Tuning an antibody against a DUF3253 protein

The starting design is an antibody Fv that sits on its target, a DUF3253 domain-containing protein from Micrococcales, mainly through its heavy chain (HC), with little contribution from its light chain (LC). All structures and outcomes here come from computer prediction, and none has been measured.

Target sequence: MGERGEPWWEDRSGDGFDERIAAALRALARKRNESSICPSDVARTVGGESWRAVMPDVRRVAAALADREEIVVTQKGEPVSIREARGPVRIIRGPKL

Starting design: VH: QVQLVQSGAELKKPGSSVKVSCKASGYTITSSLINWVKQAPGQGLEWIGRIFAYNGKTHYNQDFKDKATLTVDKSTNTAYMELSSLRSEDTAVYYCARQGPQKYKDWGQGTLVTVSS VL: DIQMTQSPSTLSASVGDRVTITCKASENIKNHLSWYQQKPGKAPKLLIYGASKLDTGVPSRFSGSGSGTDFTLTISSLQPDDFATYYCGQTRAIPYTFGQGTKVEVK

Predicted starting complex, target first:
Amino acid sequence: MGERGEPWWEDRSGDGFDERIAAALRALARKRNESSICPSDVARTVGGESWRAVMPDVRRVAAALADREEIVVTQKGEPVSIREARGPVRIIRGPKL
Amino acid sequence: QVQLVQSGAELKKPGSSVKVSCKASGYTITSSLINWVKQAPGQGLEWIGRIFAYNGKTHYNQDFKDKATLTVDKSTNTAYMELSSLRSEDTAVYYCARQGPQKYKDWGQGTLVTVSS
Amino acid sequence: DIQMTQSPSTLSASVGDRVTITCKASENIKNHLSWYQQKPGKAPKLLIYGASKLDTGVPSRFSGSGSGTDFTLTISSLQPDDFATYYCGQTRAIPYTFGQGTKVEVK
Repeated sequence: MGERGEPWWEDRSGDGFDERIAAALRALARKRNESSICPSDVARTVGGESWRAVMPDVRRVAAALADREEIVVTQKGEPVSIREARGPVRIIRGPKL
Repeated sequence: QVQLVQSGAELKKPGSSVKVSCKASGYTITSSLINWVKQAPGQGLEWIGRIFAYNGKTHYNQDFKDKATLTVDKSTNTAYMELSSLRSEDTAVYYCARQGPQKYKDWGQGTLVTVSS
Repeated sequence: DIQMTQSPSTLSASVGDRVTITCKASENIKNHLSWYQQKPGKAPKLLIYGASKLDTGVPSRFSGSGSGTDFTLTISSLQPDDFATYYCGQTRAIPYTFGQGTKVEVK
């Protein structure tokens, strides 16, 4: 949230938007520690009622965090690449977070 | 400072079994994929299988499905591979390796298992 | 199963040479290809992943290229530390498989 209480996701300029998504993703993964979240949990945190519009950005940021092993993306109990997966995925805390 | 440290060399008789340990330090084994790889003397690398420490799910190379059993003990941060019904062709160095995205990031030092009468 | 074929099996080279090793997959593995270096008595060491991405701490004289089925590892100027055996490996599909190895030895 910004100083005026406005949703910070409304400021989608530059690299700051991706950093805010990454922060939300890390925080949710840490909070859930041994359970999983879905990308829409992150999107709702960032985009509120407009969460569907930020889903592509959430997936892109999740891919980057998975590359850094800060999260693991799973599908049907298997680690997958979010770039290649089709259908619903889950996100869990990675070994480097 | 990620390290995988394997148990020491083993000399075994045919028909026996062996359990090789792979202890992780510098990270938590939870949520990681641990792979096991065989290298027979003078030979290349052969994938045995992998285990996903998060839920214990395994995948095996068909050639090893009746030979190897993979487990993880999260409380000791240790992965294990058990080889059963040992035969001379099981003589090899066995590696554990932590799988990262599209890679085997960290490798144990290897465990020589020698099977002889 | 995806078969990985390396060539050559053995390569004699001198310090300073440009060394090229190829790896061919029997089916499309996209960029799910990595290169490893192994010295006698040691575990393999990751050099390159994602076909072309250099692992942290690996000298820039190493490079990887290719996608799909044909991949190349290049050492731009061979150093004494580079005499070793090199393996490619794929993680596109289970069972994961490795090439048979390329031994780079002193000419």

Numbering runs sequentially along each chain, and residues without HC or LC belong to the target. CDR-H2 meets a target loop, where HC R50, K57 and H59 surround E78, HC N55 hydrogen-bonds to the G77 backbone, and HC F52 rests on P79 and the neighbouring strand. CDR-H1 lies along R93 to P95, CDR-H3 faces E69, and LC H32 hydrogen-bonds to E84. Each candidate is made from, and compared with, the best design so far, called the template.

What happens with HC Q102N in CDR-H3 and LC D55E in CDR-L2? Predicted affinity is higher, and this candidate becomes the template. Both edits change length while keeping the chemistry, and neither position touches the target steadily before or after. The only new feature is HC K105 approaching the like-charged K96, so the contacts do not explain the gain.

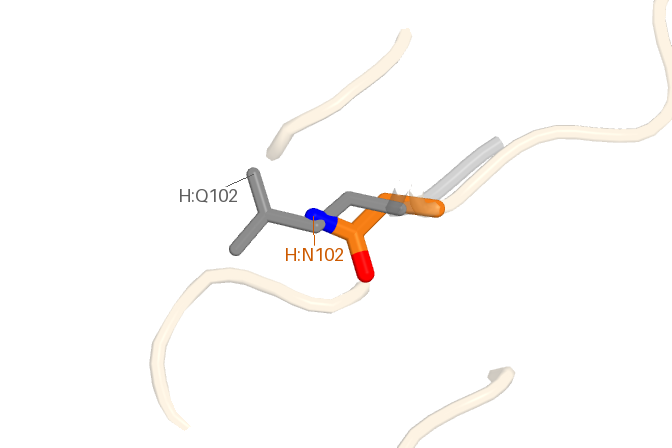
HC Q102N is shown with the old side chain gray and the new one orange; target residues, blue in these close-ups, are too distant to appear. Only one of the repeated predictions is pictured each time, with dashes for its possible hydrogen bonds; the discussion ignores those that don't recur across predictions.

How do HC T28I, G100H and K103R fare together? They rank worse and are dropped. HC H100 hydrogen-bonds to and lies against E69, which glycine only grazed, but HC P101 loses its own contact there, so one contact may simply displace another. HC position 28 still just brushes P95, and HC position 103 stays clear of the target.

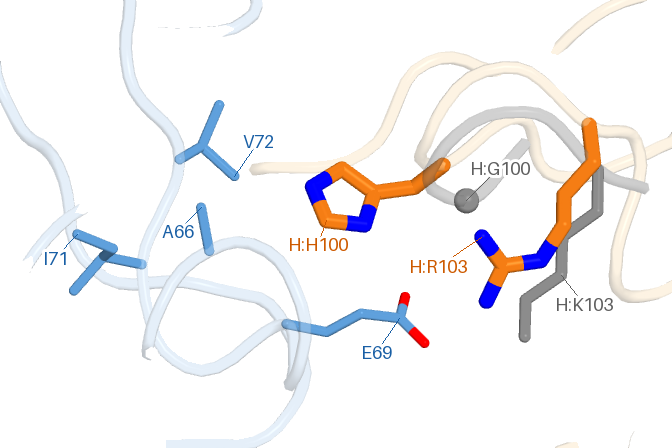
HC G100H and K103R are shown with target A66, E69, I71 and V72.

What if HC Y27D and F52D bring in aspartates? Predicted affinity is far lower, and no reliable binding arrangement emerges. HC Y27 had covered P95, and HC F52 had covered T74, G77 and P79. Short, charged side chains probably cannot replace those broad rings, especially near the acidic E78.

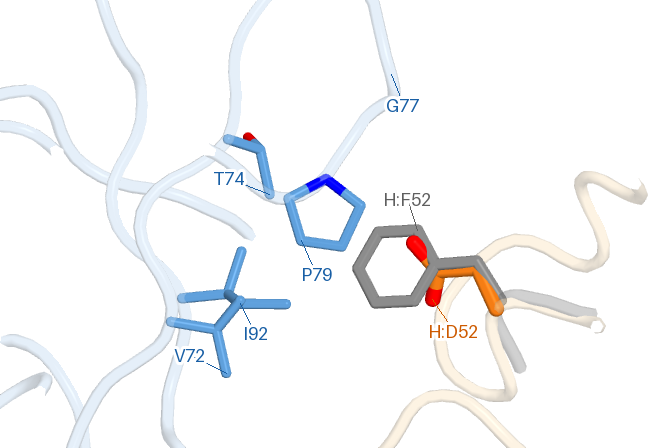
HC F52D is overlaid on the template's pose beside target T74, G77 and P79.

Now take HC S32D with K57S: what follows? The pair is predicted to be very harmful, leaving the binder's placement uncertain. HC S32 hardly reached P95, whereas HC K57 lay along E78 and formed a salt bridge with it. Losing that bridge while adding negative charge is a plausible cause.

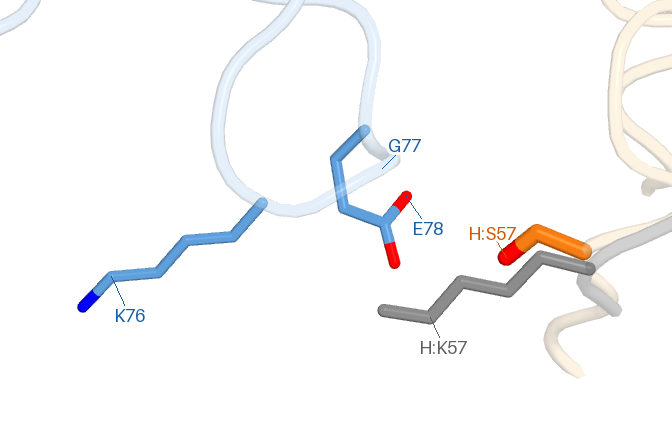
HC K57S is overlaid on the template's pose beside target K76, G77 and E78.

And HC S31T with G100D? This candidate ranks far worse, with no dependable model of the complex. HC S31 had touched I92 and hydrogen-bonded to the R93 backbone. Threonine keeps the hydroxyl but adds a branch that may crowd the site, while aspartate at HC position 100 could repel E69.

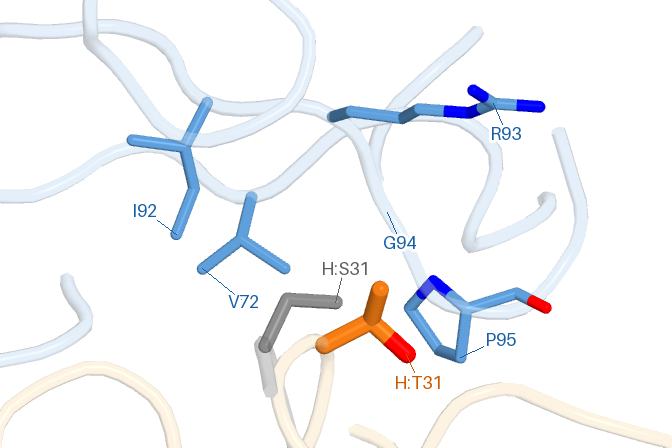
HC S31T is overlaid on the template's pose beside target I92, R93 and P95.

What comes of HC S31P, A53P and P101I, one in each heavy-chain CDR? The modelled interface improves, and all three enter the template. HC P31 gives up serine's contacts to nestle against G94 and P95. HC I101 meets V80, where proline had met the acidic D67 and E69, and HC K57 gains a hydrogen bond to the K76 backbone. HC position 53 remains out of contact. Better-matched nonpolar surfaces and stiffer CDR-H1 and CDR-H2 loops may both help, but no edit can be credited alone.

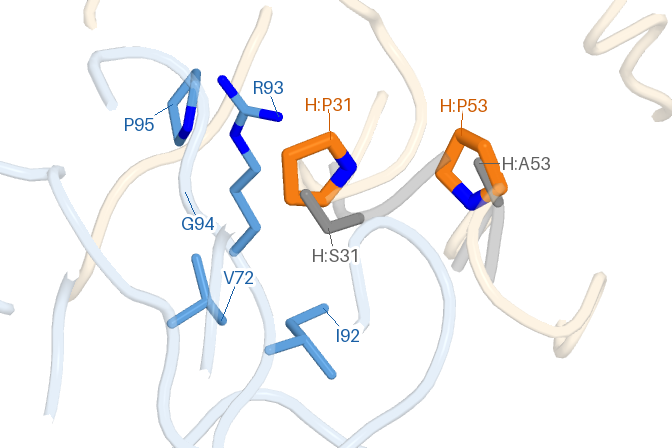
HC S31P and A53P are shown near target I92, G94 and P95, with the earlier binder overlaid on the candidate's pose.

Where do HC F52W, Y54K and I101F lead? They are predicted to weaken binding. Tryptophan extends phenylalanine's footprint to E78, HC K54 keeps tyrosine's contact with I92 and bonds to the E34 backbone, and HC F101 meets S81 instead of V80. However, HC K57 loses its bond to K76, suggesting that the new side chains disturb the existing fit.

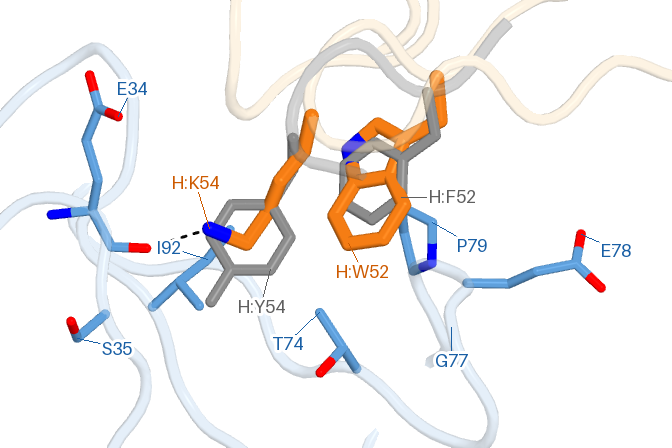
HC F52W and Y54K are shown with target E34, T74, E78, P79 and I92.

What about HC K57R together with the reversions HC P31S and I101P? Predicted affinity falls sharply, and the complex cannot be modelled with confidence. The reversions remove the side chains that met G94, P95 and V80. Both restored residues served in earlier templates, so arginine's bulkier tip beside E78 is also suspect, as is their new pairing with HC P53.

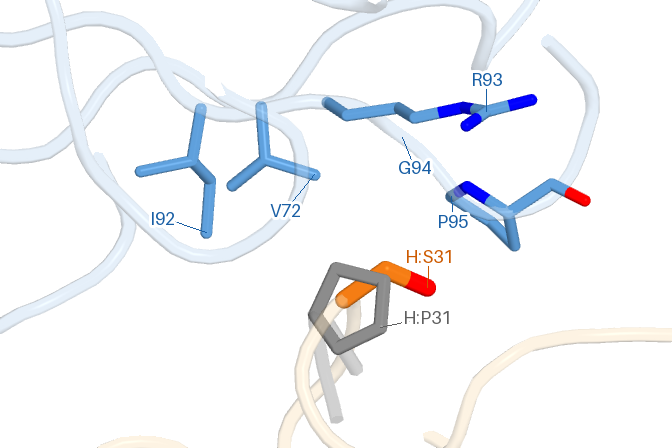
HC P31S is overlaid on the template's pose beside target I92, G94 and P95.

How does the binder respond to HC L33Q and R98Q? It ranks far worse and finds no convincing position. Glutamine is more polar than the leucine that lay on P79, and lacks the charge with which arginine paired with E69. Either loss could matter.

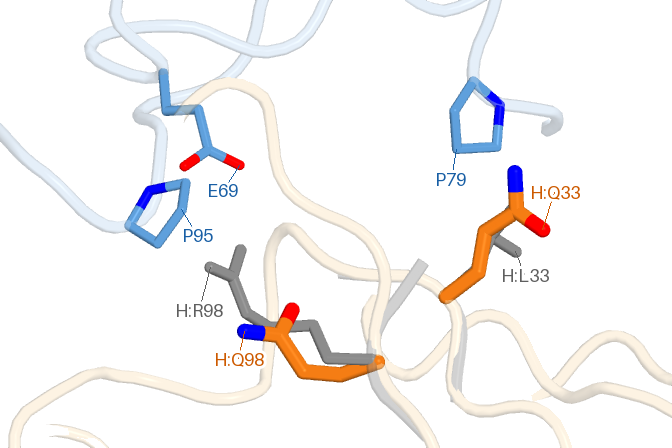
HC L33Q and R98Q are overlaid on the template's pose beside target E69, P79 and P95.

What do HC S32I, F52N and H59K do? The modelled interface deteriorates greatly. HC I32 presses more closely on P95, and HC N52 trades the ring's packing for hydrogen bonds to G77 and E78. But HC K59 lacks histidine's bond to E78, HC N55 releases G77, and HC K57 loses its K76 bond and its packing along E78. The new polar contacts apparently cannot make up for the disrupted network.

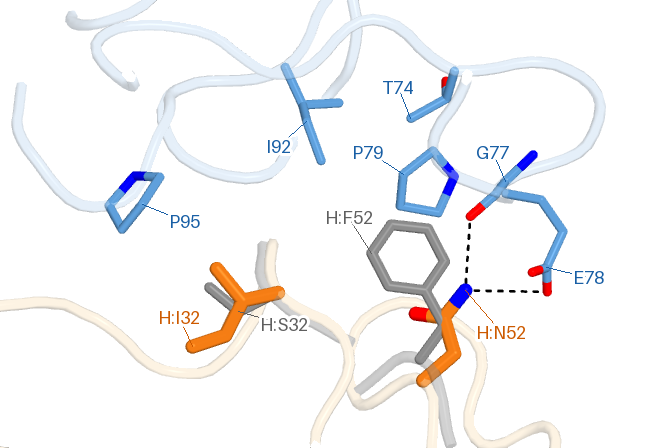
HC F52N and S32I are shown with target G77, E78, P79 and P95.

What is the effect of HC P31G with the framework edit LC Y49F? Predicted affinity is lower. Glycine only skims V72 and P95, where proline fitted against G94 and P95, and it may also loosen the loop. LC position 49 has no lasting contact either way, which makes the HC edit the likelier cause, though it is not isolated.

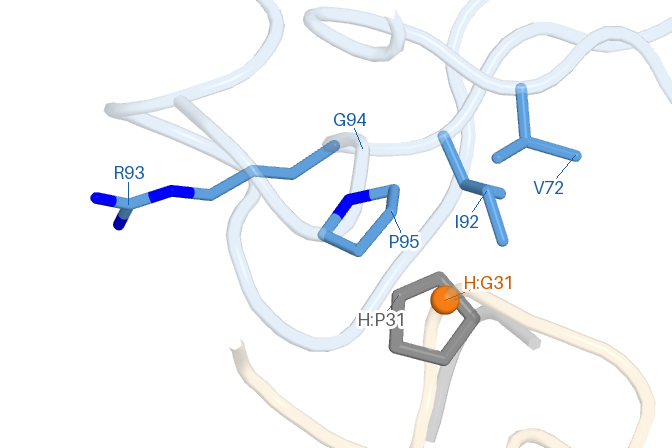
HC P31G is shown with target V72, G94 and P95.

How about HC T30Y and L33I in CDR-H1? They are predicted to weaken binding greatly, and no trustworthy complex results. Tyrosine adds bulk where threonine had no stable contact. Isoleucine is as nonpolar as leucine but branches nearer the backbone, which may spoil the fit on P79.

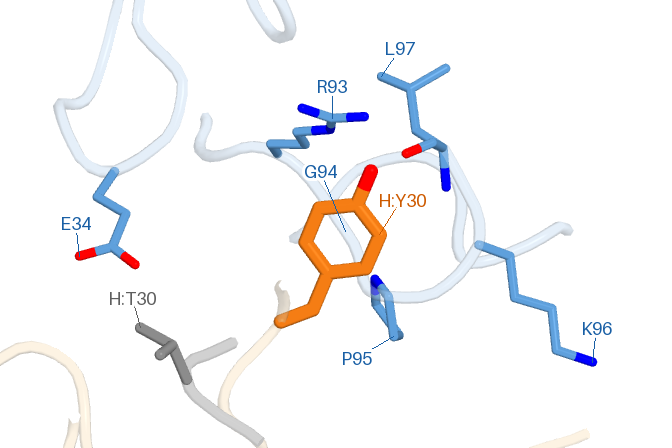
HC T30Y is overlaid on the template's pose beside target E34, R93 and P95.

What changes with HC Y27F and I101L? The pair is predicted to be harmless but brings no clear gain, so the template stays. Phenylalanine still covers P95, suggesting that tyrosine's hydroxyl is dispensable, and leucine meets S81 instead of V80. HC T28 gains a backbone hydrogen bond to P95, and HC P31 reaches I92 and R93, without evident benefit.

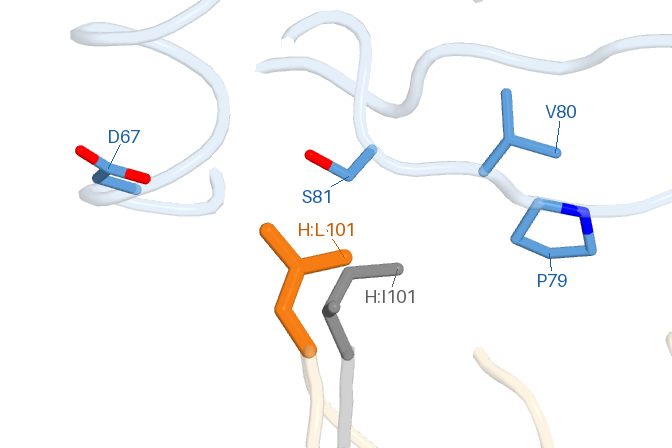
HC I101L is shown with target D67, V80 and S81.

Suppose HC F52W comes with Y54Q and K105E: how does that rank? It ranks far worse. Tryptophan spreads onto E78 and I92, and glutamine keeps the I92 contact while bonding to the E34 backbone, but HC K57 again loses K76. HC K105 had formed a salt bridge with E69 in this template, and glutamate makes no steady contact. That charge reversal may explain why the drop exceeds that of the earlier tryptophan candidate.

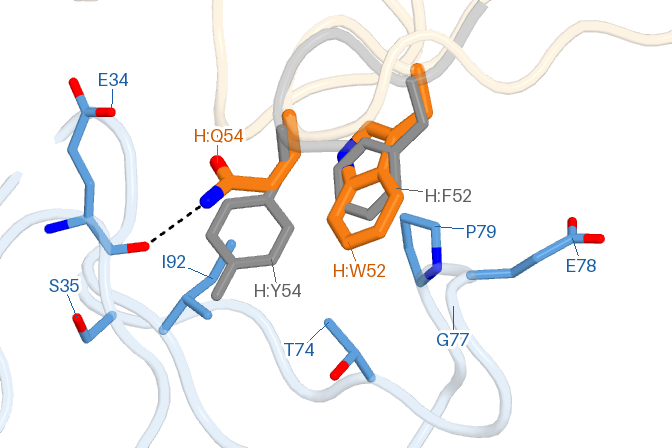
HC F52W and Y54Q are shown with target E34, T74, E78, P79 and I92.

What results from HC L33H, R50K and K103D? The modelled interface deteriorates badly, and the binder shifts on the target. Histidine still touches P79, but HC K50 loses arginine's salt bridge to E78, and the bond from HC K57 to K76 disappears. HC position 103 remains out of contact. Lysine's shorter reach may matter even though the charge is kept.

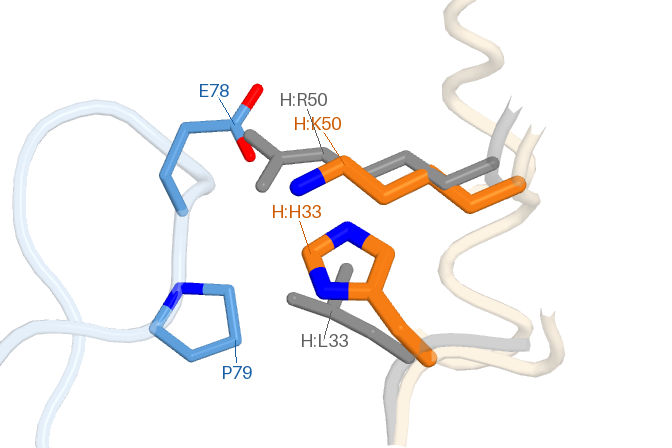
HC L33H and R50K are shown with target E78 and P79.

How do the conservative edits HC F52L and K105R turn out? Predicted affinity is far lower, with no credible placement of the binder. Leucine lacks the flat face that covered T74, G77 and P79, and arginine changes the shape of the charge paired with E69. Either could upset the fit.

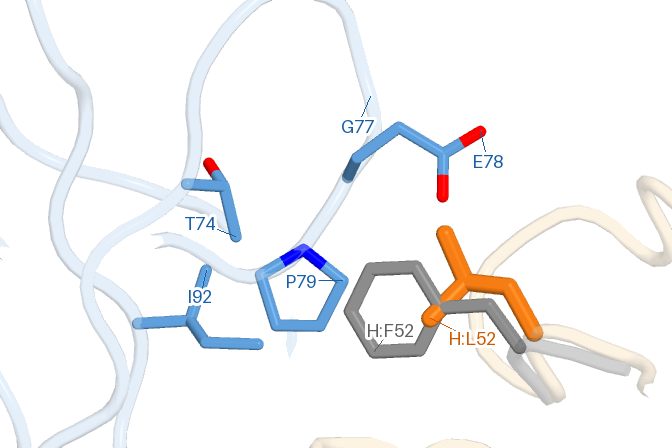
HC F52L is overlaid on the template's pose beside target T74, G77 and P79.

What happens when HC Y27R joins G100H? The pair is predicted to strengthen binding and is carried forward. Arginine's long side chain keeps the P95 contact and extends to K96, despite their like charges. HC H100 lies against E69 and hydrogen-bonds to the backbone of A66 in a helix, where glycine made no steady contact. Histidine here was earlier part of a candidate that ranked worse, so its value may depend on its companions or on HC position 101 no longer being proline.

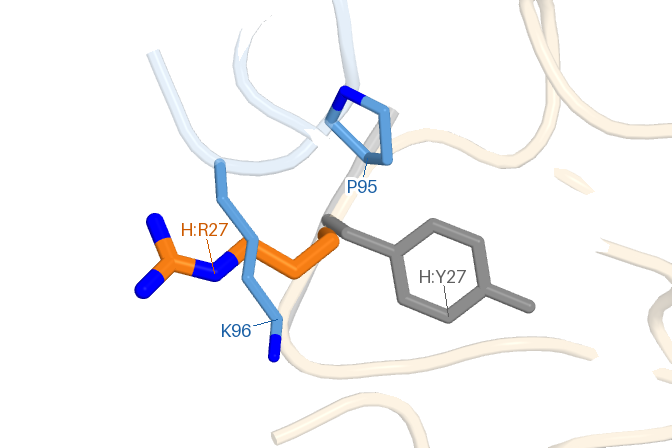
HC Y27R is shown with target P95 and K96.

This candidate is the best overall, with a confidently modelled interface and far higher predicted affinity than the start. It carries HC Y27R, S31P, A53P, G100H, P101I and Q102N, plus LC D55E.

Final design: VH: QVQLVQSGAELKKPGSSVKVSCKASGRTITPSLINWVKQAPGQGLEWIGRIFPYNGKTHYNQDFKDKATLTVDKSTNTAYMELSSLRSEDTAVYYCARQHINKYKDWGQGTLVTVSS VL: DIQMTQSPSTLSASVGDRVTITCKASENIKNHLSWYQQKPGKAPKLLIYGASKLETGVPSRFSGSGSGTDFTLTISSLQPDDFATYYCGQTRAIPYTFGQGTKVEVK

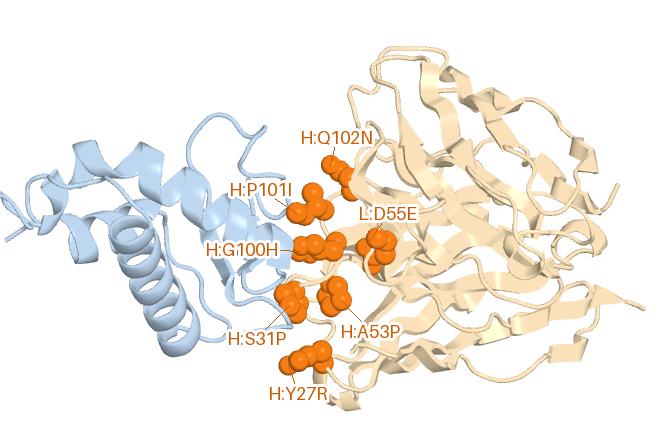
The final complex is shown with the target pale blue, the binder pale orange and the side chains that differ from the start as orange spheres.

Because edits always came in groups, what this target wants must be inferred from patterns. The predictions favor phenylalanine at HC 52 and leucine at HC 33 on the surface around P79, with HC R50, K57 and H59 around E78 and HC N55 at the G77 backbone. Along I92 to K96, they favor HC Y54, a compact proline at HC 31, and a long or aromatic side chain at HC 27. Near E69, they favor the positive charges of HC R98 and K105 and, in the final setting, histidine at HC 100, while LC H32 supplies a hydrogen bond to E84.

The predictions argue against adding acidic side chains near E69 or E78, and against replacing HC F52, L33 or the partners of E78, even with similar residues. They also give little reason to chase new contacts at the expense of the existing fit around the G77 to P79 loop.